The starting design is a 124-residue nanobody (VHH) that sits against the small subunit of taurine dehydrogenase with all three CDR loops engaged. The structures here are computed, so every effect on binding is a prediction rather than a measurement.

Target sequence: MQQAQLIQLLTDFSTAWNQHDVEKLMACMHPECRFETVAGEDVHGTRIEGLDAVRQAFSNTFKSFPDAQWRNGKHWISDNAEFGISETTFTATTADGGWIEANMVDVFTFKDGKILVKNAFRKNRPVQAIA

Starting nanobody: EVQLVESGGGVVQPGGSLRLSCAASGFTFSNYLMEWVRQAPGKGPEWVSSIMPRTGITLYADSVKGRFTISRDNSKNTLYLQMNSLRPEDTALYYCARGKSVDNGEGLIGFDYSSQGTLVTVSS

In silico complex, binder last:
């Protein structure tokens, strides 16, 4: 897989996230995909496997954070094209009117030109009050 | 304390319209995501629509997109659901709820208070 093609894949994925476009997000995902969330009771957060479960998880993110944005995305692919990284600043309003604003990183692996694993991390910043 | 009282339910023919209202008290209404949930006879609760507190961004279940419109009037502490092109499968108890973010990173929204509900019956 060409490094430029994978950069384009991550760029398209990030655009789909900011558009809240679940179908475009899923078009980037490998059928054997796995999503590891930013939080959960396990060391990996919550692990979500397979297209149906991952689709539901992406959809739930938009239901929970209807104004979510992943701002100022920067994308990197390793020299051997085994790993990808997206760095963004996540912003969202919580259900009780608080403000999330924190840097996050996604670590990706790929298979057949698609995202196999999306492993998400976010800075542990307290939710900000909005005056 | 926290109270949510809805009204506007009734019986309507297929293709008709109803507007539901939900009066809120006991909290700062404008700070909260508010939602409508429905429960059809013999089924579990189904999320219908949500509206954000600050931005006013709205979300809809696929089953109601294009037919239902959620809105809010923060000056009156009131949530609304305009339901158009009603179908028999929209028959349900409709209730409003105050949203609550689950801070676990999974992107789930629950609710901590809900109204008792108002019945909407769409008869063929």
């Amino acid at each position: 897989m060409q490094q430029a093609q994978l950069i384009q894949l991550l760029t398209d994925f990030s655009t789909a996230w900011n558009q809240h476009d679940v179908e475009k997000l899923m078009a980037c995902m490998h059928p054997e995909c796995r999503f590891e969330t930013v939080a959960g009771e396990d060391v990996h957060g919550t692990r979500i496997e397979g297209l149906d479960a991952v689709r539901q998880a992406f959809s739930n993110t938009f239901k929970s954070f209807p104004d979510a944005q992943w701002r100022n995305g920067k994308h990197w692919i390793s020299d051997n094209a085994e790993f990808g990284i997206s760095e963004t600043t996540f912003t969202a309003t919580t259900a009780d009117g608080g403000w999330i604003e924190a840097n996050m990183v996604d670590v990706f692996t790929f298979k057949d030109g698609k995202i196999l694993v999306k492993n998400a991390f976010r800075k542990n910043r307290p939710v900000q009050a909005i005056a | 304390e926290v109270q949510l009282v809805e009204s506007g339910g009734g019986v309507v023919q297929p293709g008709g319209s109803l507007r539901l209202s939900c009066a809120a008290s006991g909290f700062t209404f404008s700070n909260y995501l508010m939602e409508w949930v429905r429960q059809a006879p013999g089924k579990g609760p189904e999320w219908v629509s949500s509206i954000m507190p600050r931005t006013g961004i709205t979300l809809y279940a696929d089953s109601v997109k294009g037919r239902f419109t959620i809105s809010r009037d923060n000056s009156k502490n009131t949530l609304y659901l305009q339901m158009n092109s009603l179908r028999p499968e929209d028959t349900a108890l409709y209730y409003c709820a105050r949203g609550k973010s689950v801070d676990n990173g999974e992107g789930l929204i629950g609710f901590d208070y809900s109204s008792q509900g108002t019945l909407v019956t769409v008869s063929s």

Numbering runs sequentially along each chain, with no antibody scheme, and residues belong to the nanobody unless marked as the target's.

In CDR1, Asn31 and Leu33 form backbone-to-backbone hydrogen bonds with target Gly97 and Ala95, while Tyr32 rests on target Asp96. In CDR2, Met52 lies on target Pro66 and Thr93. Arg54 forms a salt bridge with target Asp67, hydrogen bonds to target Thr93 and leans on target Trp99 and Ile130. Trp47, Ile57 and Leu59 together cover target Lys63, Pro66 and Asp67. In CDR3, Ser101 hydrogen bonds to the backbone of target Ala95, and residues 107 to 109 meet target Ser64.

Each mutant is built on and compared with the best design so far, which I call the template.

The mutant with Arg54 to Ser and Asn104 to Gln is expected to bind more weakly than the template. It has no reliable pose, so its contacts are unknown. Serine is too short to reproduce arginine's contacts, whereas Asn104 only grazes target Ala39. That makes position 54 the likelier cause, though the pair cannot be separated.

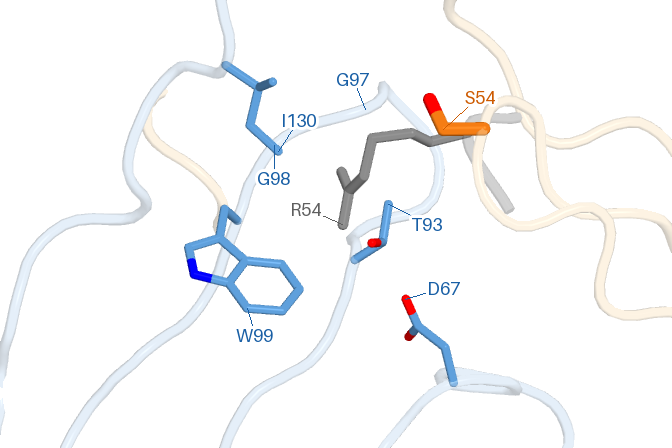
Arg54 to Ser, laid onto the template's pose near target Asp67, Thr93 and Trp99, with the old side chain gray, the new one orange and target residues blue. Dashes in these pictures mark polar contacts in a single prediction; the text goes by what most predictions agree on, which may be fewer bonds.

When it comes to Tyr32 to Phe with Met52 to Val, predicted binding gets worse. Again the placement is uncertain. Phenylalanine removes a hydroxyl from the ring beside target Asp96, and valine has less reach toward target Pro66 and Thr93. Either loss could matter.

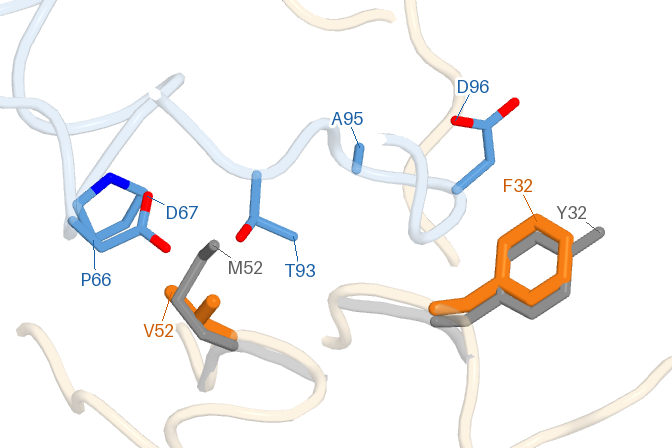
Met52 to Val and Tyr32 to Phe, with target Pro66, Thr93 and Asp96.

According to the prediction, the Gly105 to Ser mutant binds about as well as the template. Glycine only skims target residues 37 to 39. Ser105 gains a backbone hydrogen bond to target Arg122, and Arg54 gains a bond to the backbone of target Gly97. New hydrogen bonds may merely repay the cost of displacing water. The change is not kept.

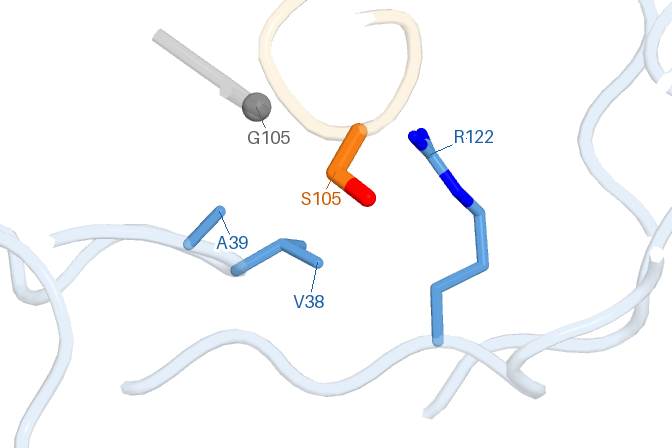
Gly105 to Ser, with target Val38, Ala39 and Arg122.

For Gly107 to Ser, predicted binding is lower. The glycine backbone hydrogen bonds to target Ser64, and the mutant finds no dependable pose. A side chain may crowd this close approach, or the loop may need backbone angles that favor glycine.

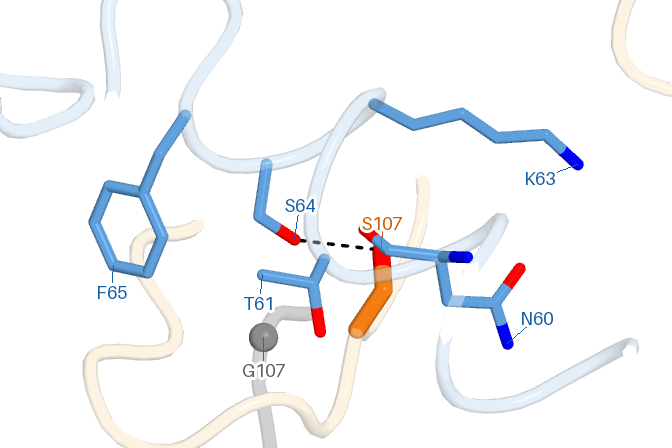
Gly107 to Ser, with target Lys63, Ser64 and Phe65.

With Ser101 to Thr, modelled binding is better. Threonine keeps the hydrogen bond to the backbone of target Ala95 and adds packing against target Phe65 and Thr94. Its extra methyl group probably fills space without sacrificing the hydroxyl. This mutant becomes the template.

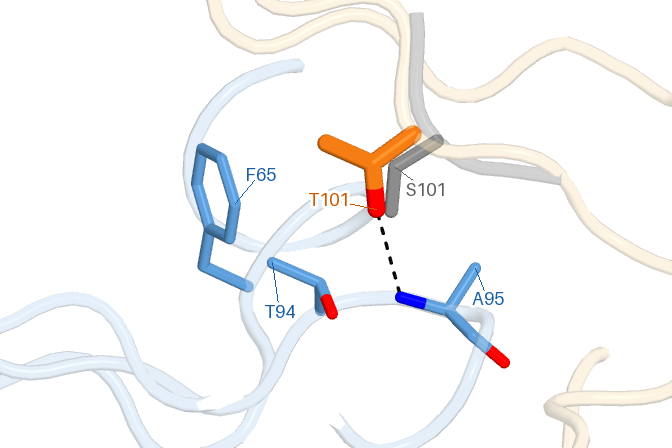
Ser101 to Thr, with target Phe65, Thr94 and Ala95.

Carrying Thr101 to Ser and Asn104 to Asp, the nanobody is predicted to attach less firmly. Position 101 loses its packing and hydrogen bond, while 104 stays marginal near target Ala39 and Gly40. Given the previous mutant, the return to serine could be explanation enough.

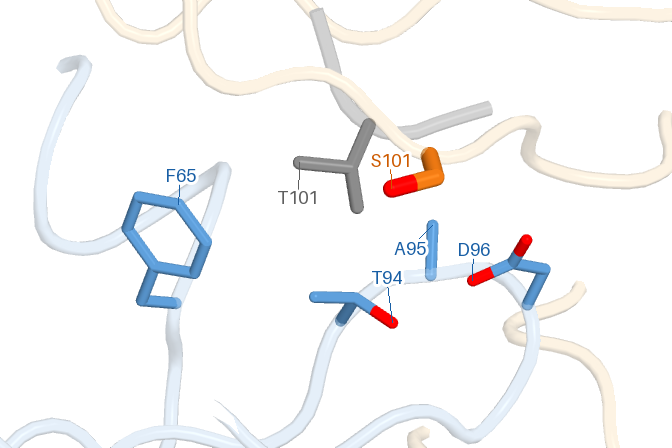
Thr101 to Ser, with target Phe65, Thr94, Ala95 and Asp96.

The Met52 to Trp mutant is expected to bind on par with the template. The indole keeps target Pro66 and trades target Thr93 for target Ser64, Thr94 and Ala95. However, Trp47 leaves target Lys63, Leu59 leaves target Pro66, and Leu108 loses its backbone hydrogen bond to target Ser64. Gains and losses appear to cancel, and Met52 stays.

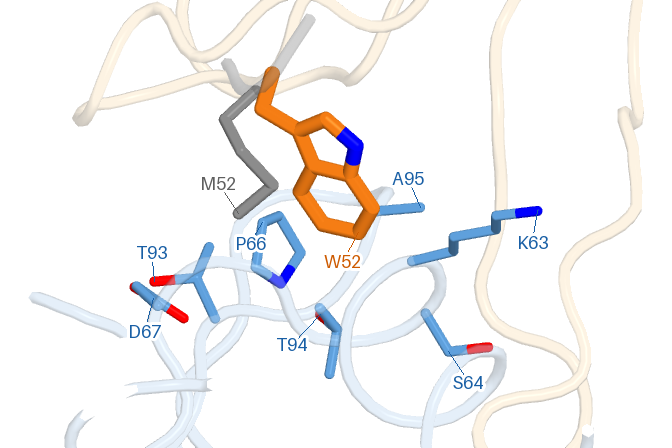
Met52 to Trp, with target Ser64, Pro66, Thr94 and Ala95.

As for Met52 to Leu with Arg54 to His, predicted binding gets much worse. No convincing pose emerges. Branched leucine may fit target Pro66 and Thr93 poorly, and histidine may fall short of arginine's partners, target Thr93 and Ile130.

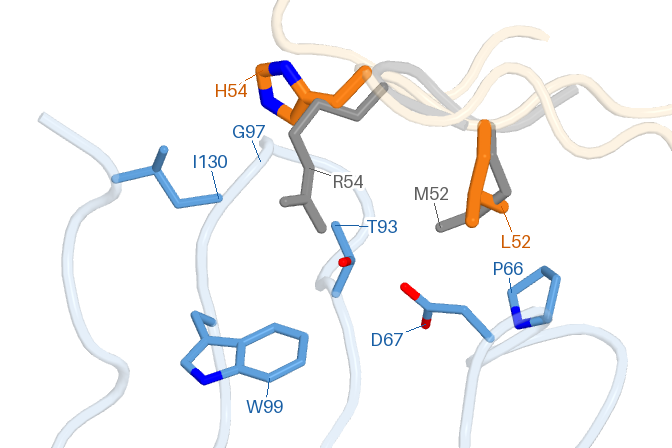
Met52 to Leu and Arg54 to His, with target Pro66, Thr93 and Ile130.

According to the prediction, the mutant combining Met52 to Trp and Gly105 to Met binds far better than the template. Trp52 again spans target Ser64, Pro66, Thr94 and Ala95. Where glycine made only glancing contact, Met105 settles against target Val38, Arg122 and Asn124. The pose shifts, bringing Arg54 onto target Trp99, Thr55 onto target Asp67 and Asn104 onto target Ile100, while Trp47 and Leu59 lose their packing. Since Trp52 alone is neutral, Met105 makes the difference in this background, plausibly by burying its flexible, nonpolar side chain. Both changes enter the template.

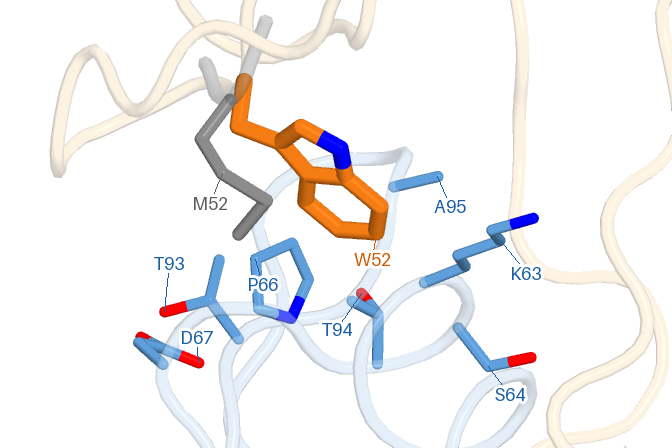
Met52 to Trp in the double mutant, with target Ser64, Pro66, Thr94 and Ala95.

For Pro53 to Asn, computed binding is much lower. Proline only brushes the target around Thr93 to Gly97. Asparagine adds a hydrogen bond to the backbone of target Thr94, but Arg54 comes off target Trp99. Proline's rigid ring probably shapes CDR2 for its neighbors, a job that one extra bond cannot replace.

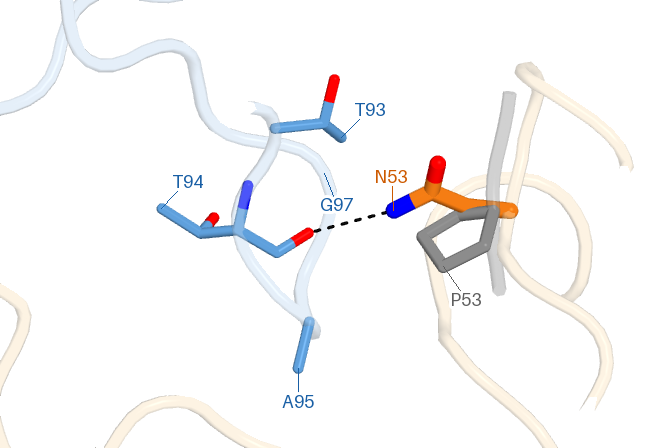
Pro53 to Asn, with target Thr93, Thr94, Ala95 and Gly97.

With Arg54 to Ser and Glu106 to Pro, modelled binding is far worse. The mutant cannot be placed reliably. Serine would likely forfeit arginine's contacts with target Thr93, Trp99 and Ile130, while proline could distort CDR3 where Glu106 rests on target Ala39.

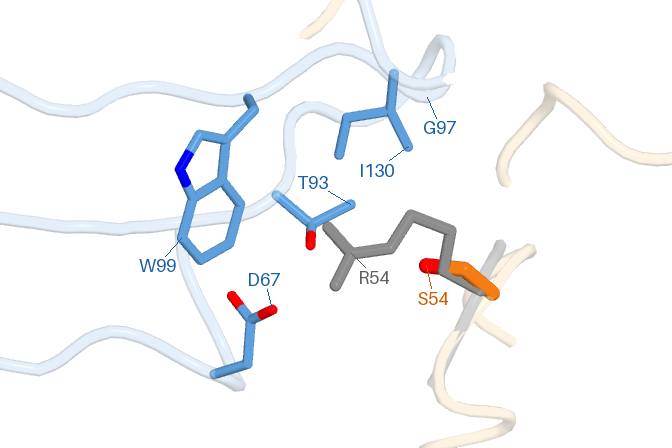
Arg54 to Ser, laid onto the template's pose, with target Thr93, Trp99 and Ile130.

Carrying Asn104 to Asp and Met105 to Gly, the nanobody is expected to attach less firmly. Asp104 keeps asparagine's packing on target Ile100 and Val127 and its backbone hydrogen bond to target Arg122, and adds a salt bridge to that arginine. But the methionine's packing disappears, and Ile57 leaves target Asp67. The new charge pair apparently does not make up for this.

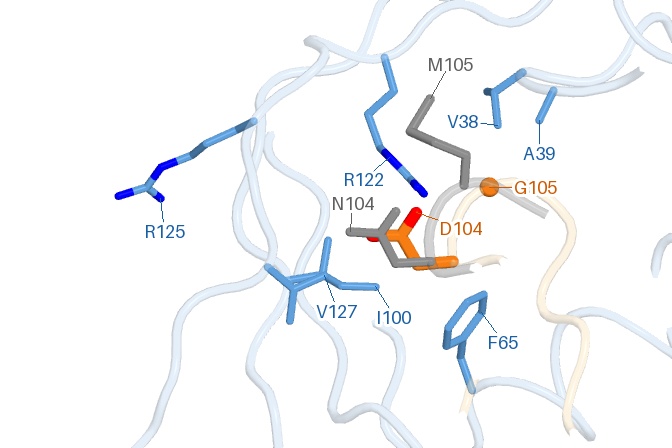
Asn104 to Asp and Met105 to Gly, with target Val38, Ile100, Arg122 and Val127.

The mutant with Asn104 to Phe and Ile109 to Ser is predicted to bind far more weakly than the template. Despite its size, Phe104 loses the packing on target Ile100 and Val127, along with the backbone bond to target Arg122. Ser109 hardly reaches target Ala95, which isoleucine covers. Met105 also slips off target Val38, although Leu59 regains target Lys63. An ill-fitting ring and a lost nonpolar contact may both contribute.

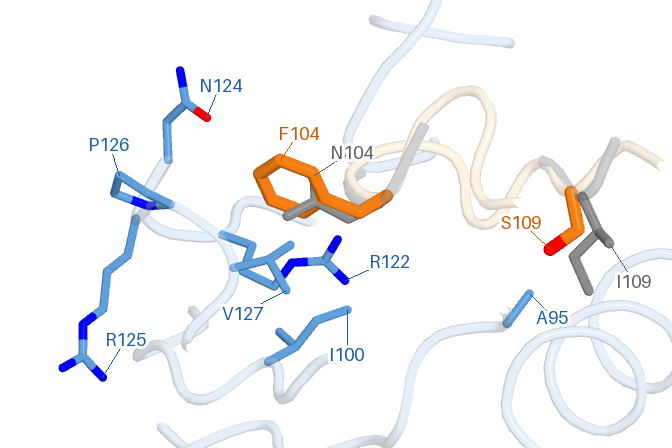
Asn104 to Phe and Ile109 to Ser, with target Ala95, Ile100, Arg122 and Val127.

When it comes to Glu106 to Leu with Gly110 to Glu, predicted binding gets better. Position 106 rests on target Ala39 before and after, position 110 has no lasting target contact either way, and Pro53 now meets target Gly97. Leucine may suit the alanine's methyl group better than a charged residue does, but the contacts do not reveal which change helps. Both join the template.

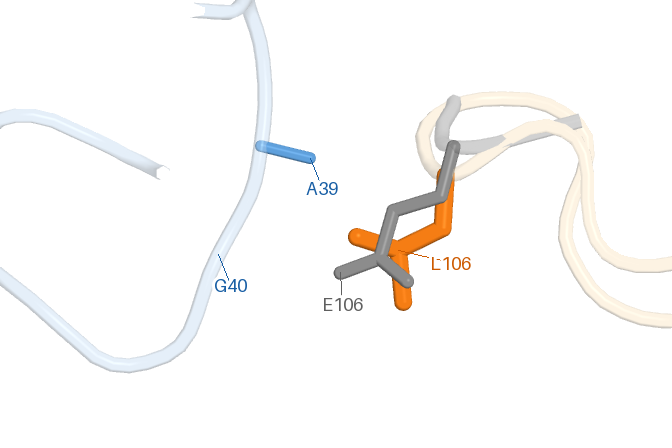
Glu106 to Leu, with target Ala39 and Gly40.

According to the prediction, the mutant with Trp52 to Phe and Pro53 to Gly binds far worse than the template. Of tryptophan's partners, phenylalanine keeps only target Pro66, and Gly53 loses target Gly97. New contacts from Arg54 to target Gly97 and Leu59 to target Lys63 do not compensate. A smaller ring on a floppier loop is a plausible explanation.

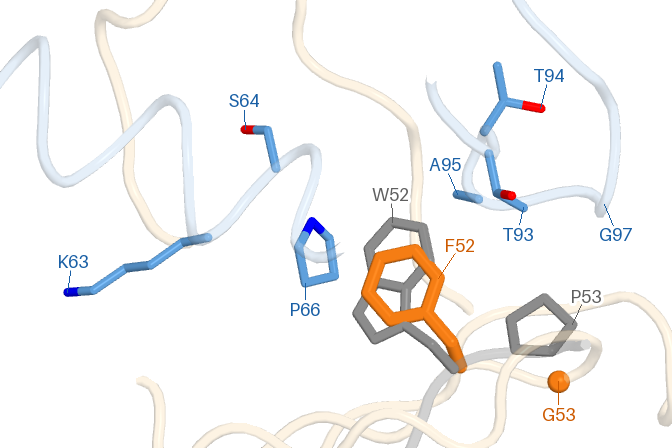
Trp52 to Phe and Pro53 to Gly, with target Ser64, Pro66, Ala95 and Gly97.

For Trp52 to Phe with Met105 to Gly, computed binding is lower. Phe52 holds target Ser64 and Pro66 but misses target Thr94 and Ala95, and Gly105 only skims target Val38 and Arg122. Trp47 and Leu59 return to target Lys63, which seems a poor exchange for the lost loop packing. The template stands.

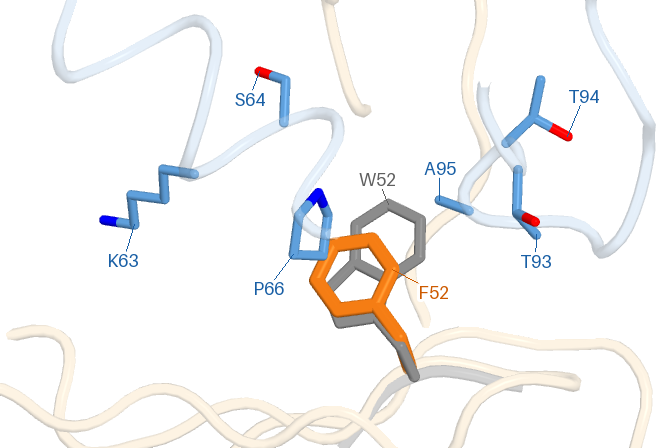
Trp52 to Phe, with target Ser64, Pro66, Thr94 and Ala95.

The best design overall carries Met52 to Trp, Ser101 to Thr, Gly105 to Met, Glu106 to Leu and Gly110 to Glu. It is predicted to bind far better than the start, with a confidently modelled interface.

Final nanobody: EVQLVESGGGVVQPGGSLRLSCAASGFTFSNYLMEWVRQAPGKGPEWVSSIWPRTGITLYADSVKGRFTISRDNSKNTLYLQMNSLRPEDTALYYCARGKTVDNMLGLIEFDYSSQGTLVTVSS

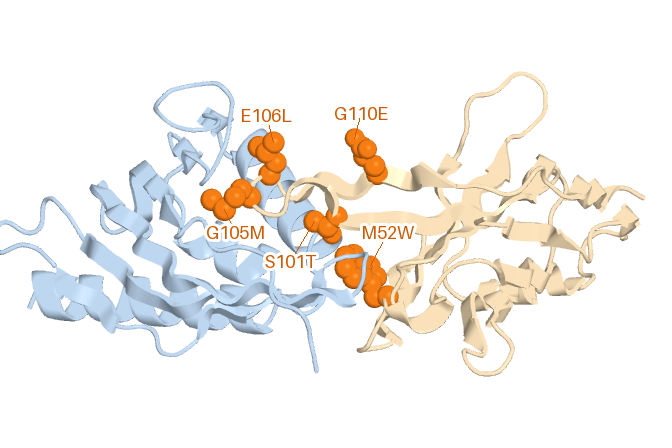
The final complex, with the target pale blue, the nanobody pale orange and side chains that differ from the start as orange spheres.

The predictions favor a binder that grips target Thr94 to Gly97 through the backbones of Asn31 and Leu33, plus a threonine at 101 that both hydrogen bonds and packs. They favor a long nonpolar side chain at 105 against target Val38 and Arg122, paired here with a broad tryptophan at 52 that brings no gain alone. Around these, they support keeping rigid Pro53, long Arg54 against target Trp99 and Ile130, and Gly107 beside target Ser64. Compact, polar Asn104, nonpolar Leu106 and Ile109, and Glu110 also belong to the favored design, though they, like Arg54, are tested only in pairs.

The predictions argue against replacing Pro53, adding a side chain at 107, and combinations that shrink 52, 54, 105 or 109 or put a bulky ring at 104. Against this target, an added hydrogen bond or salt bridge is not enough by itself, and the clearest predicted gains come from extending packing while preserving the backbone grip.